# Fitting a nanobody to a helical face of dihydroneopterin aldolase

How can a binder cover exposed hydrophobic side chains while accommodating the charges among them? This site on bacterial 7,8-dihydroneopterin aldolase mixes leucine, isoleucine and alanine with acidic and basic residues, mostly on helices. Burying nonpolar surface is generally favorable, but burying a charge without a partner is costly.

Target sequence: MDKIFIRELALRCIIGIYPEERREKQDIVINVEMHVDLRKAGRSDDLNDTVDYKSIKKAILKLVENSGFQLIESLAEKIADIALANEKVQQVVVTIDKPGALRFAKASAVEITRKRS

Starting nanobody: EVQLVESGGGLVEAGGSLRLSCVASGLISRLSVMAWFRQVPGQEREFVSHILVLVDLTYYADSVKGRFTISRDNAKNAMYLQMNELKPDDTAVYYCAAQTGSSYRYTGYEGYDFWGQGTQVTVSS

Computed backbone of the complex, before any changes:
Amino acid sequence: MDKIFIRELALRCIIGIYPEERREKQDIVINVEMHVDLRKAGRSDDLNDTVDYKSIKKAILKLVENSGFQLIESLAEKIADIALANEKVQQVVVTIDKPGALRFAKASAVEITRKRS
Amino acid sequence: EVQLVESGGGLVEAGGSLRLSCVASGLISRLSVMAWFRQVPGQEREFVSHILVLVDLTYYADSVKGRFTISRDNAKNAMYLQMNELKPDDTAVYYCAAQTGSSYRYTGYEGYDFWGQGTQVTVSS
């Protein structure tokens, strides 16, 4: 299956359960991997035949800027919802890195895979 | 339980406009997607448009794209469908629908848990 990526989307948001996390935004890095058949769009050169990644990225930005999730898993679920709302997207892999969240580790991270059933 | 109430249907000449409204009430906090469907007698309900409640991301059926606009008013728990450049083929009963769903079925009527009563739209030639 062909893929479309939104890579290394670096954002700041309220995320986590600790009091300092509820008060101050933290850096996160989001990767979105959308599984889409690109053959038609590649042959037609027609924007209507592909996924509008700009709209998807914009929706992710709106979600994150207004968010206050406790769990990065919950944020990842909502990002998957955004991607799969486009009928052309058959499956999505969402990765969220929370740098500096764990002592002695570069980041804690969640990766989820969701597909249209 | 969620309740959906449509309004705004009626008779309009081809080329005209109508605005449909849908007000949601009850246990609405878990609604993730709201949608408009339409139905001609003897046919299955046809997807028209949907909107993701949390981010207002919108999608349209090809037959209405560029002519119809879905929107929401979060404070009123309301969804709207602005229908411009109406054609006789747009004649149908229009239904408001909503889901809490994780099925990722946004354009199929089977993916929606809650439905309004419908409002008739008739477009004369």

Residues are numbered sequentially along each chain, not by an antibody scheme. The structures and outcomes here are all predictions, with no affinity measurements behind them.

At the start, the binder's CDR2 loop lies against target Ala59, Lys62, Leu63, Ile82, Ala85 and Asn86. Its CDR3 loop reaches target Asp81, Leu84, Ala85, Glu87 and the C-terminal residues. Each variant is made from the working design, the best so far.

## 1. Y106F/Y109P

What happens when two CDR3 tyrosines become phenylalanine and proline?

Predicted affinity is about the same, so the starting design stays. Binder Phe106 rests on target Leu84 and Ala85 as the tyrosine did, suggesting that this packing needs no hydroxyl. Binder position 109 has no lasting target contact in either form.

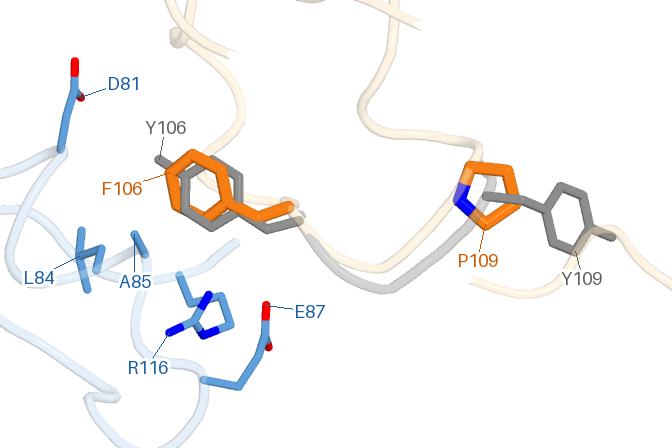
Y106F/Y109P near target Leu84 and Ala85, with old side chains gray, new ones orange and target residues blue. These views use one predicted model apiece and draw its polar contacts as dashes; only those that persist from model to model count as bonds in the text.

## 2. Y59Q/S103D

How does the binder fare with glutamine at 59 and aspartate at 103?

It comes out behind in the prediction and is set aside. Binder Tyr59 lay against target Ala85 and Asn86, while binder Ser103 had a backbone hydrogen bond with target Ser117. The variant cannot be placed reliably, so its contacts are unknown. Either the lost ring or the added charge could be responsible.

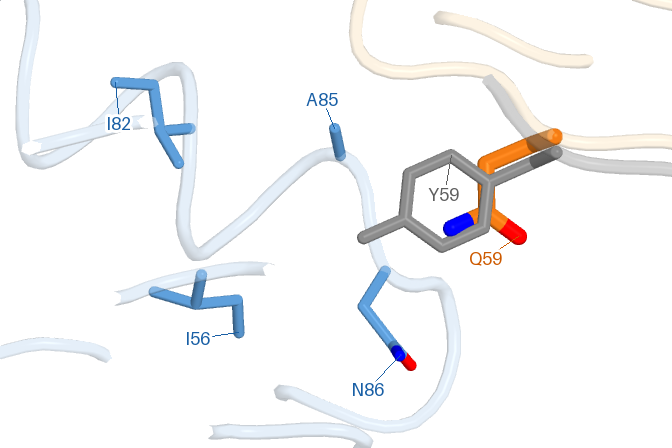
Y59Q beside target Ile82, Ala85 and Asn86.

## 3. S32R/G108Q

What follows when two small residues give way to long polar ones?

The pair is expected to enhance affinity and enters the working design. Binder Ser32 had no steady partner, whereas Arg32 reaches target Asp81 to form a salt bridge. Binder His50 also gains packing against target Ala85 and a hydrogen bond to its backbone. Binder position 108 makes no consistent contact before or after, so the charge pair is the likelier explanation, though the changes are not separated.

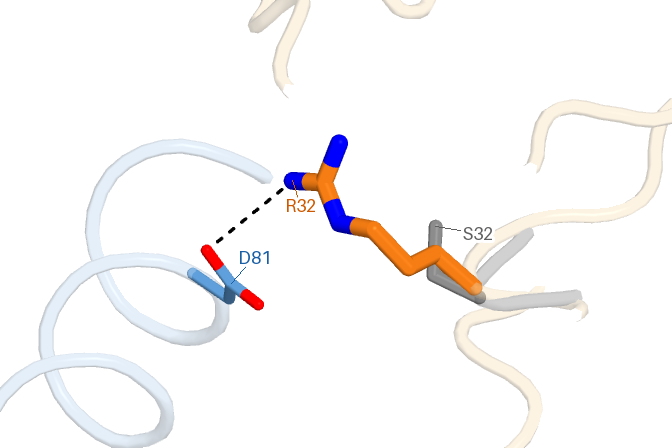
S32R with target Asp81.

## 4. L57P/T107N

What do proline in CDR2 and asparagine in CDR3 do together?

They are expected to reduce affinity sharply, and neither is kept. Binder Leu57 touched target Ala59, and binder Thr107 both packed against and hydrogen-bonded to target Glu87. No dependable arrangement emerges for the variant. Proline restricts the backbone and removes its amide hydrogen, which may distort CDR2, but the asparagine could also contribute.

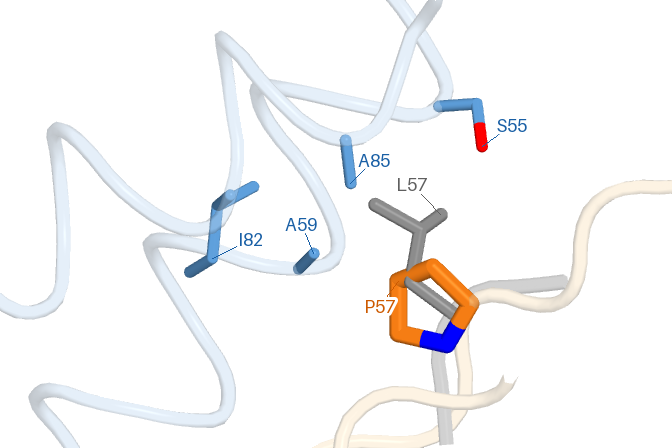
L57P near target Ala59 and Ile82.

## 5. L52I/D56G

How does CDR2 respond to a leucine isomer and a glycine?

The variant comes out far behind in the prediction and is dropped. Binder Leu52 sat against target Ile82 and Ala85, and binder Asp56 formed a salt bridge with target Lys62. The new contacts are too uncertain to read. Isoleucine branches closer to the backbone and may fit poorly, while glycine removes a charge and adds flexibility.

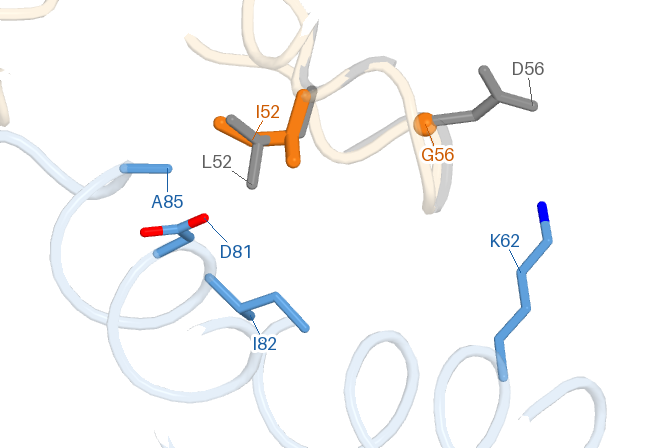
L52I/D56G with target Lys62, Ile82 and Ala85.

## 6. L57V/Y59N

What is the effect of shortening two CDR2 side chains?

This is expected to reduce affinity, so the working design stands. Binder Val57 meets target Ile82, where leucine met target Ala59. Binder Asn59 only grazes target Ala85 and Glu87, suggesting that a small amide cannot cover the surface the ring did.

Although binder Leu52 gains contact with target Asp81, binder His50 loses its hydrogen bond to target Ala85. Binder Val55 also loses its contact with target Ala59 and its backbone hydrogen bond to target Lys62.

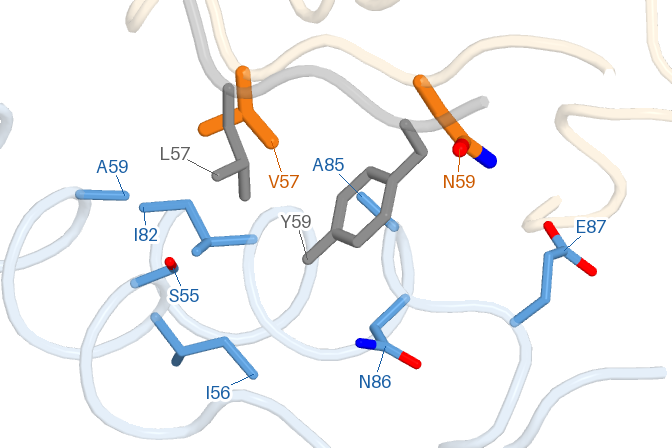
L57V/Y59N among target Ala59, Ile82, Ala85, Asn86 and Glu87.

## 7. Y59F/Y104F

What happens when two interface tyrosines lose their hydroxyls?

The prediction puts this variant far behind, and it is discarded. Binder Tyr59 covered target Ala85 and Asn86. Binder Tyr104 lay against target Asp81, Leu84 and Arg114, with a backbone hydrogen bond to target Arg116. Neither phenylalanine can be located with confidence. One or both hydroxyls may suit these polar surroundings, but the earlier contacts do not explain so large a loss.

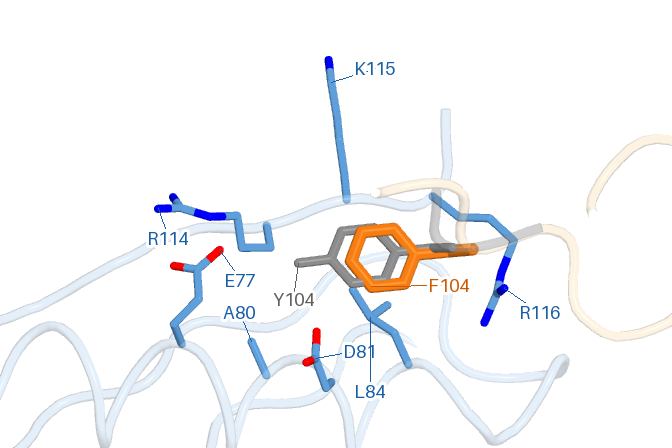
Y104F near target Asp81, Leu84, Arg114 and Arg116.

## 8. R32S/L54I

Where does the binder stand with serine restored at 32 and isoleucine at 54?

It comes out about level in the prediction, so the working design keeps Arg32 and Leu54. The serine gives up the salt bridge to target Asp81, while the isoleucine preserves packing against target Leu63 and Lys78. New hydrogen bonds join the backbones of binder Ser103 and target Ser117, and link binder Tyr104 to target Glu77. These bonds or the isoleucine may offset the missing bridge.

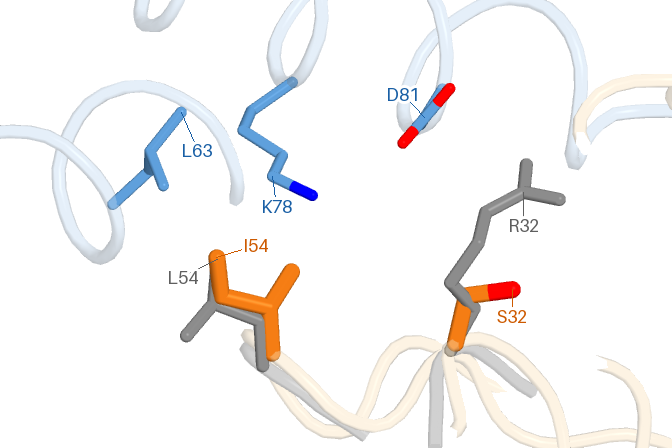
R32S/L54I with target Leu63, Lys78 and Asp81.

## 9. L52I/D56Y

What if isoleucine at 52 is paired with tyrosine at 56?

This combination is expected to reduce affinity greatly and is not adopted. Binder Leu52 contacted target Ile82 and Ala85, and binder Asp56 paired with target Lys62, but their replacements have no trustworthy placement. The change shared with variant 5 casts suspicion on L52I, although both variants also remove the aspartate.

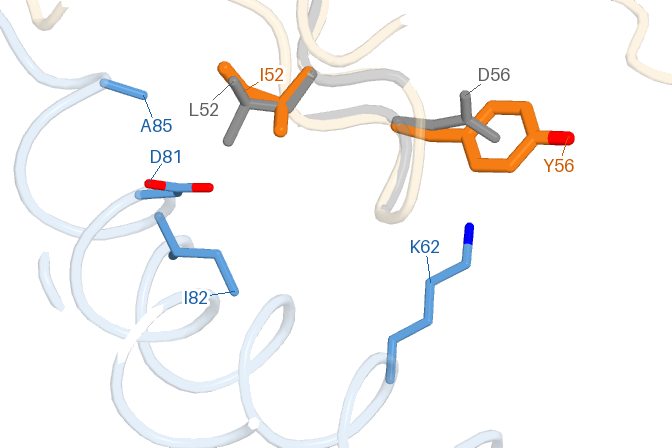
L52I/D56Y laid onto the earlier design's pose, near target Lys62, Ile82 and Ala85.

## 10. L31I/L54I

How do isoleucines compare with leucines at 31 and 54?

They come out ahead in the prediction, and both are carried forward. Binder position 31 still has no steady contact, and binder Ile54 keeps target Leu63 and Lys78 as partners. Nearby, binder Leu52, Val55 and Leu57 gain packing against target Asp81, Lys62 and Ile82, respectively.

Binder Val55 leaves target Ala59, and binder Asp56 loses its salt bridge to target Lys62, so that bridge appears dispensable here. A resettled CDR2 may explain the gain, which neither change can claim alone.

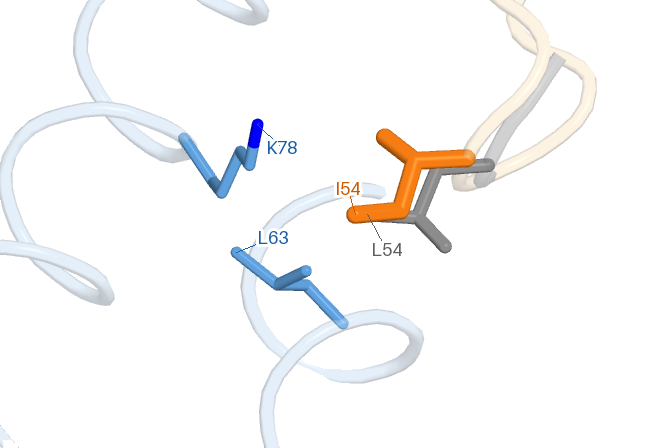
L54I beside target Leu63 and Lys78.

## 11. T58A/Y106F

What does phenylalanine at 106 do in the company of alanine at 58?

Together they are expected to enhance affinity, and this becomes the working design. Binder Phe106 keeps the tyrosine's contact with target Leu84 but not with Ala85. Binder position 58 has no stable target contact either way. The contacts do not explain the gain, and since Y106F was part of a level result in variant 1, its companion change or background may matter.

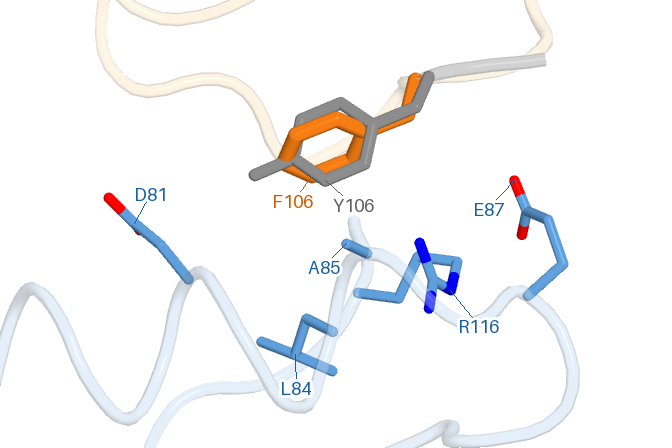
Y106F next to target Leu84 and Ala85.

## 12. L57E/Y104F

What comes of glutamate at 57 with phenylalanine at 104?

The variant falls far behind in the prediction and is not kept. Binder Leu57 touched target Ala59 and Ile82, and glutamate retains only the alanine. Binder Phe104 keeps the backbone hydrogen bond to target Arg116 but stops packing against it. Binder His50 loses its hold on target Ala85, and binder Leu52 shifts from target Asp81 to Ala85. A carboxylate on nonpolar surface is plausibly costly, and the missing hydroxyl may add to that.

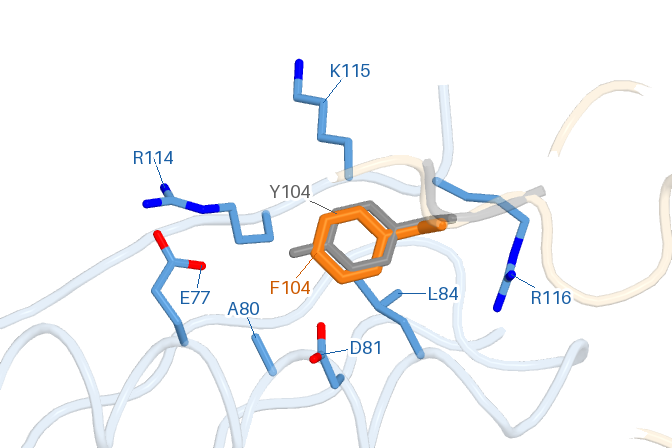
Y104F among target Asp81, Leu84, Arg114 and Arg116.

## 13. L57R/Y104D

How does the site receive a positive charge at binder position 57 and a negative one at 104?

These changes are expected to reduce affinity steeply, leaving the working design as it is. No reliable binding geometry is found. Arginine replaces a leucine that covered nonpolar target Ala59 and Ile82. Aspartate removes a ring that spanned target Asp81, Leu84, Arg114 and Arg116, and it may be repelled by the first of these.

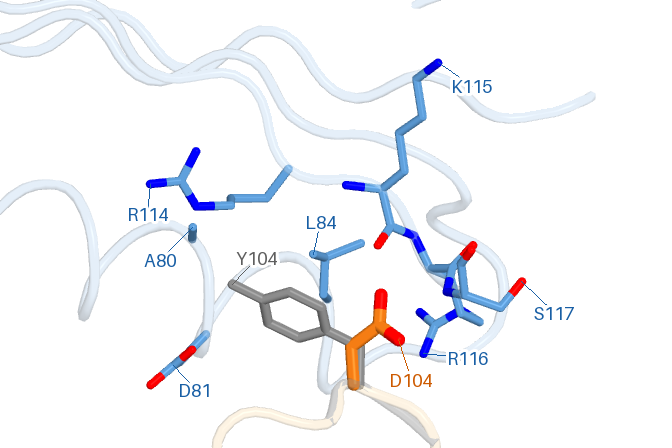
Y104D laid onto the earlier design's pose, with target Asp81, Leu84, Arg114 and Arg116.

## 14. F106Y/T107V

What if position 106 regains a hydroxyl while 107 gives one up?

The variant comes out behind in the prediction and is passed over. Binder Tyr106 touches target Ala85 as well as Leu84, and binder Val107 sits against target Glu87 as threonine did. Added contact evidently need not help. Threonine may suit the neighboring carboxylate better than nonpolar valine, though undoing Y106F could also matter.

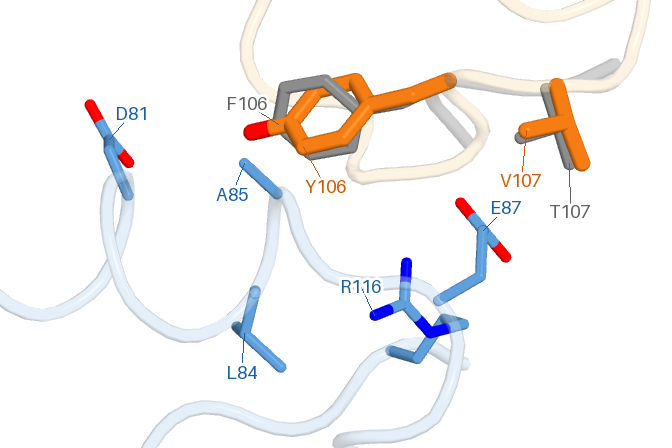
F106Y/T107V near target Leu84, Ala85 and Glu87.

## 15. L57S/F106V

How do the smaller serine and valine serve at 57 and 106?

They are expected to reduce affinity by a wide margin, and neither is retained. Binder Leu57 covered target Ala59 and Ile82, and binder Phe106 covered target Leu84. The variant's placement is uncertain, but shorter side chains would plausibly leave these hydrophobic surfaces less buried.

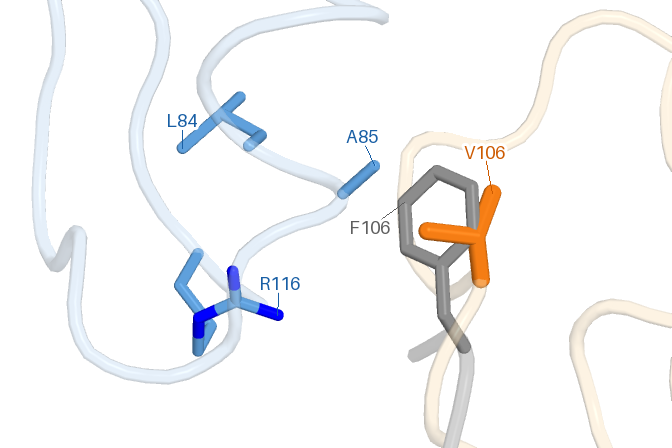
F106V with target Leu84, Ala85 and Arg116.

## 16. R32D/L52P

What results from reversing the charge at 32 and putting proline at 52?

In the prediction this variant lands far behind, so it is set aside. Binder Arg32 paired with target Asp81, while binder Leu52 rested on target Asp81 and Ile82. With no credible new arrangement, the reasons are inferred: aspartate would face a like charge, and proline could both remove packing and bend CDR2.

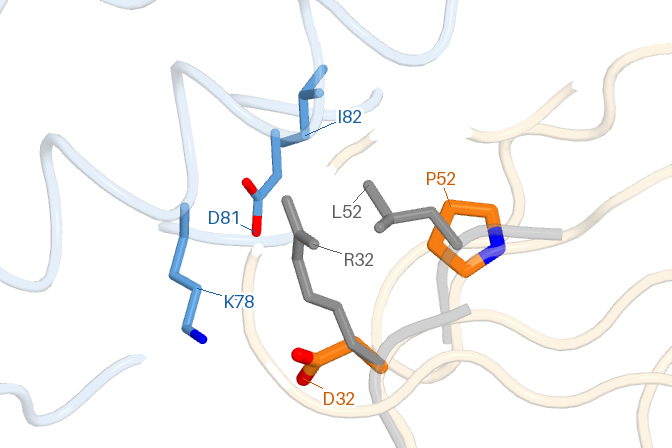
R32D/L52P laid onto the earlier design's pose, beside target Lys78, Asp81 and Ile82.

## 17. Y59R/F106I

What happens when arginine and isoleucine replace two aromatic residues?

The pair is expected to reduce affinity substantially, and the working design is unchanged. Binder Tyr59 lay over target Ala85 and Asn86, and binder Phe106 over target Leu84. Where the replacements sit is unresolved. Flat rings may fit these surfaces better than a flexible cation or a branched aliphatic group, but the two effects cannot be separated.

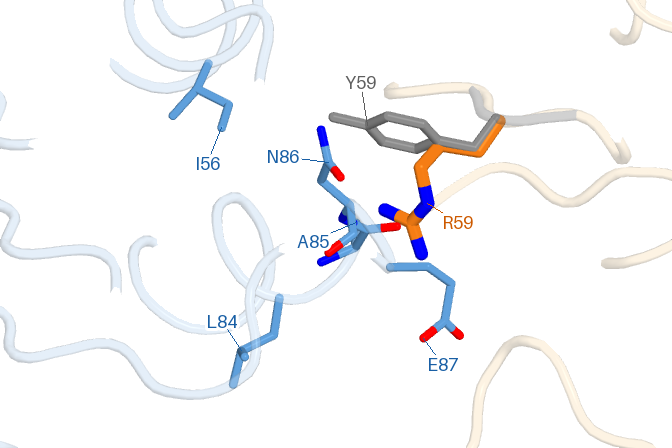
Y59R laid onto the earlier design's pose, near target Ala85, Asn86 and Glu87.

## The resulting design

The best design is variant 11, which carries L31I/S32R/L54I/T58A/Y106F/G108Q. It comes out far ahead of the start in the prediction, and its interface is modelled with confidence.

Final sequence: EVQLVESGGGLVEAGGSLRLSCVASGLISRIRVMAWFRQVPGQEREFVSHILVIVDLAYYADSVKGRFTISRDNAKNAMYLQMNELKPDDTAVYYCAAQTGSSYRFTQYEGYDFWGQGTQVTVSS

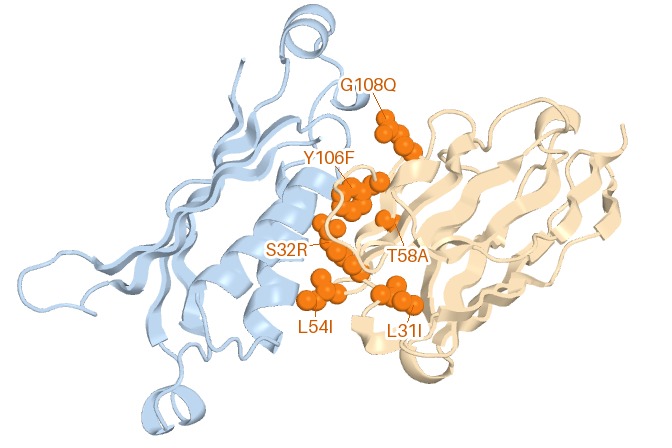
The final complex, with the target pale blue, the binder pale orange and side chains that differ from the start as orange spheres.

## What this target wants from a binder

The predictions favor an aliphatic CDR2 surface, with binder Leu52, Ile54, Val55 and Leu57 covering the patch around target Ala59, Leu63 and Ile82. Polar links accompany it: binder Arg32 pairs with target Asp81, binder His50 bonds to the backbone of target Ala85, and binder Val55 makes a backbone hydrogen bond to target Lys62.

They also favor aromatic rings alongside that patch: binder Tyr59 on target Ala85 and Asn86, binder Tyr104 across target Asp81, Leu84, Arg114 and Arg116, and binder Phe106 on target Leu84, where tyrosine is also tolerated. Threonine is the preferred residue tried at binder position 107, beside target Glu87.

Because the changes came in pairs, warnings about single positions remain inferences. In the binder, the predictions disfavor proline in CDR2, charged or smaller residues at 57, an acid at 32, nonaromatic residues at 106, and replacing Leu52 and Asp56 together. Every variant that replaces binder Tyr59 or Tyr104 comes out behind, even with a substitute as similar as phenylalanine.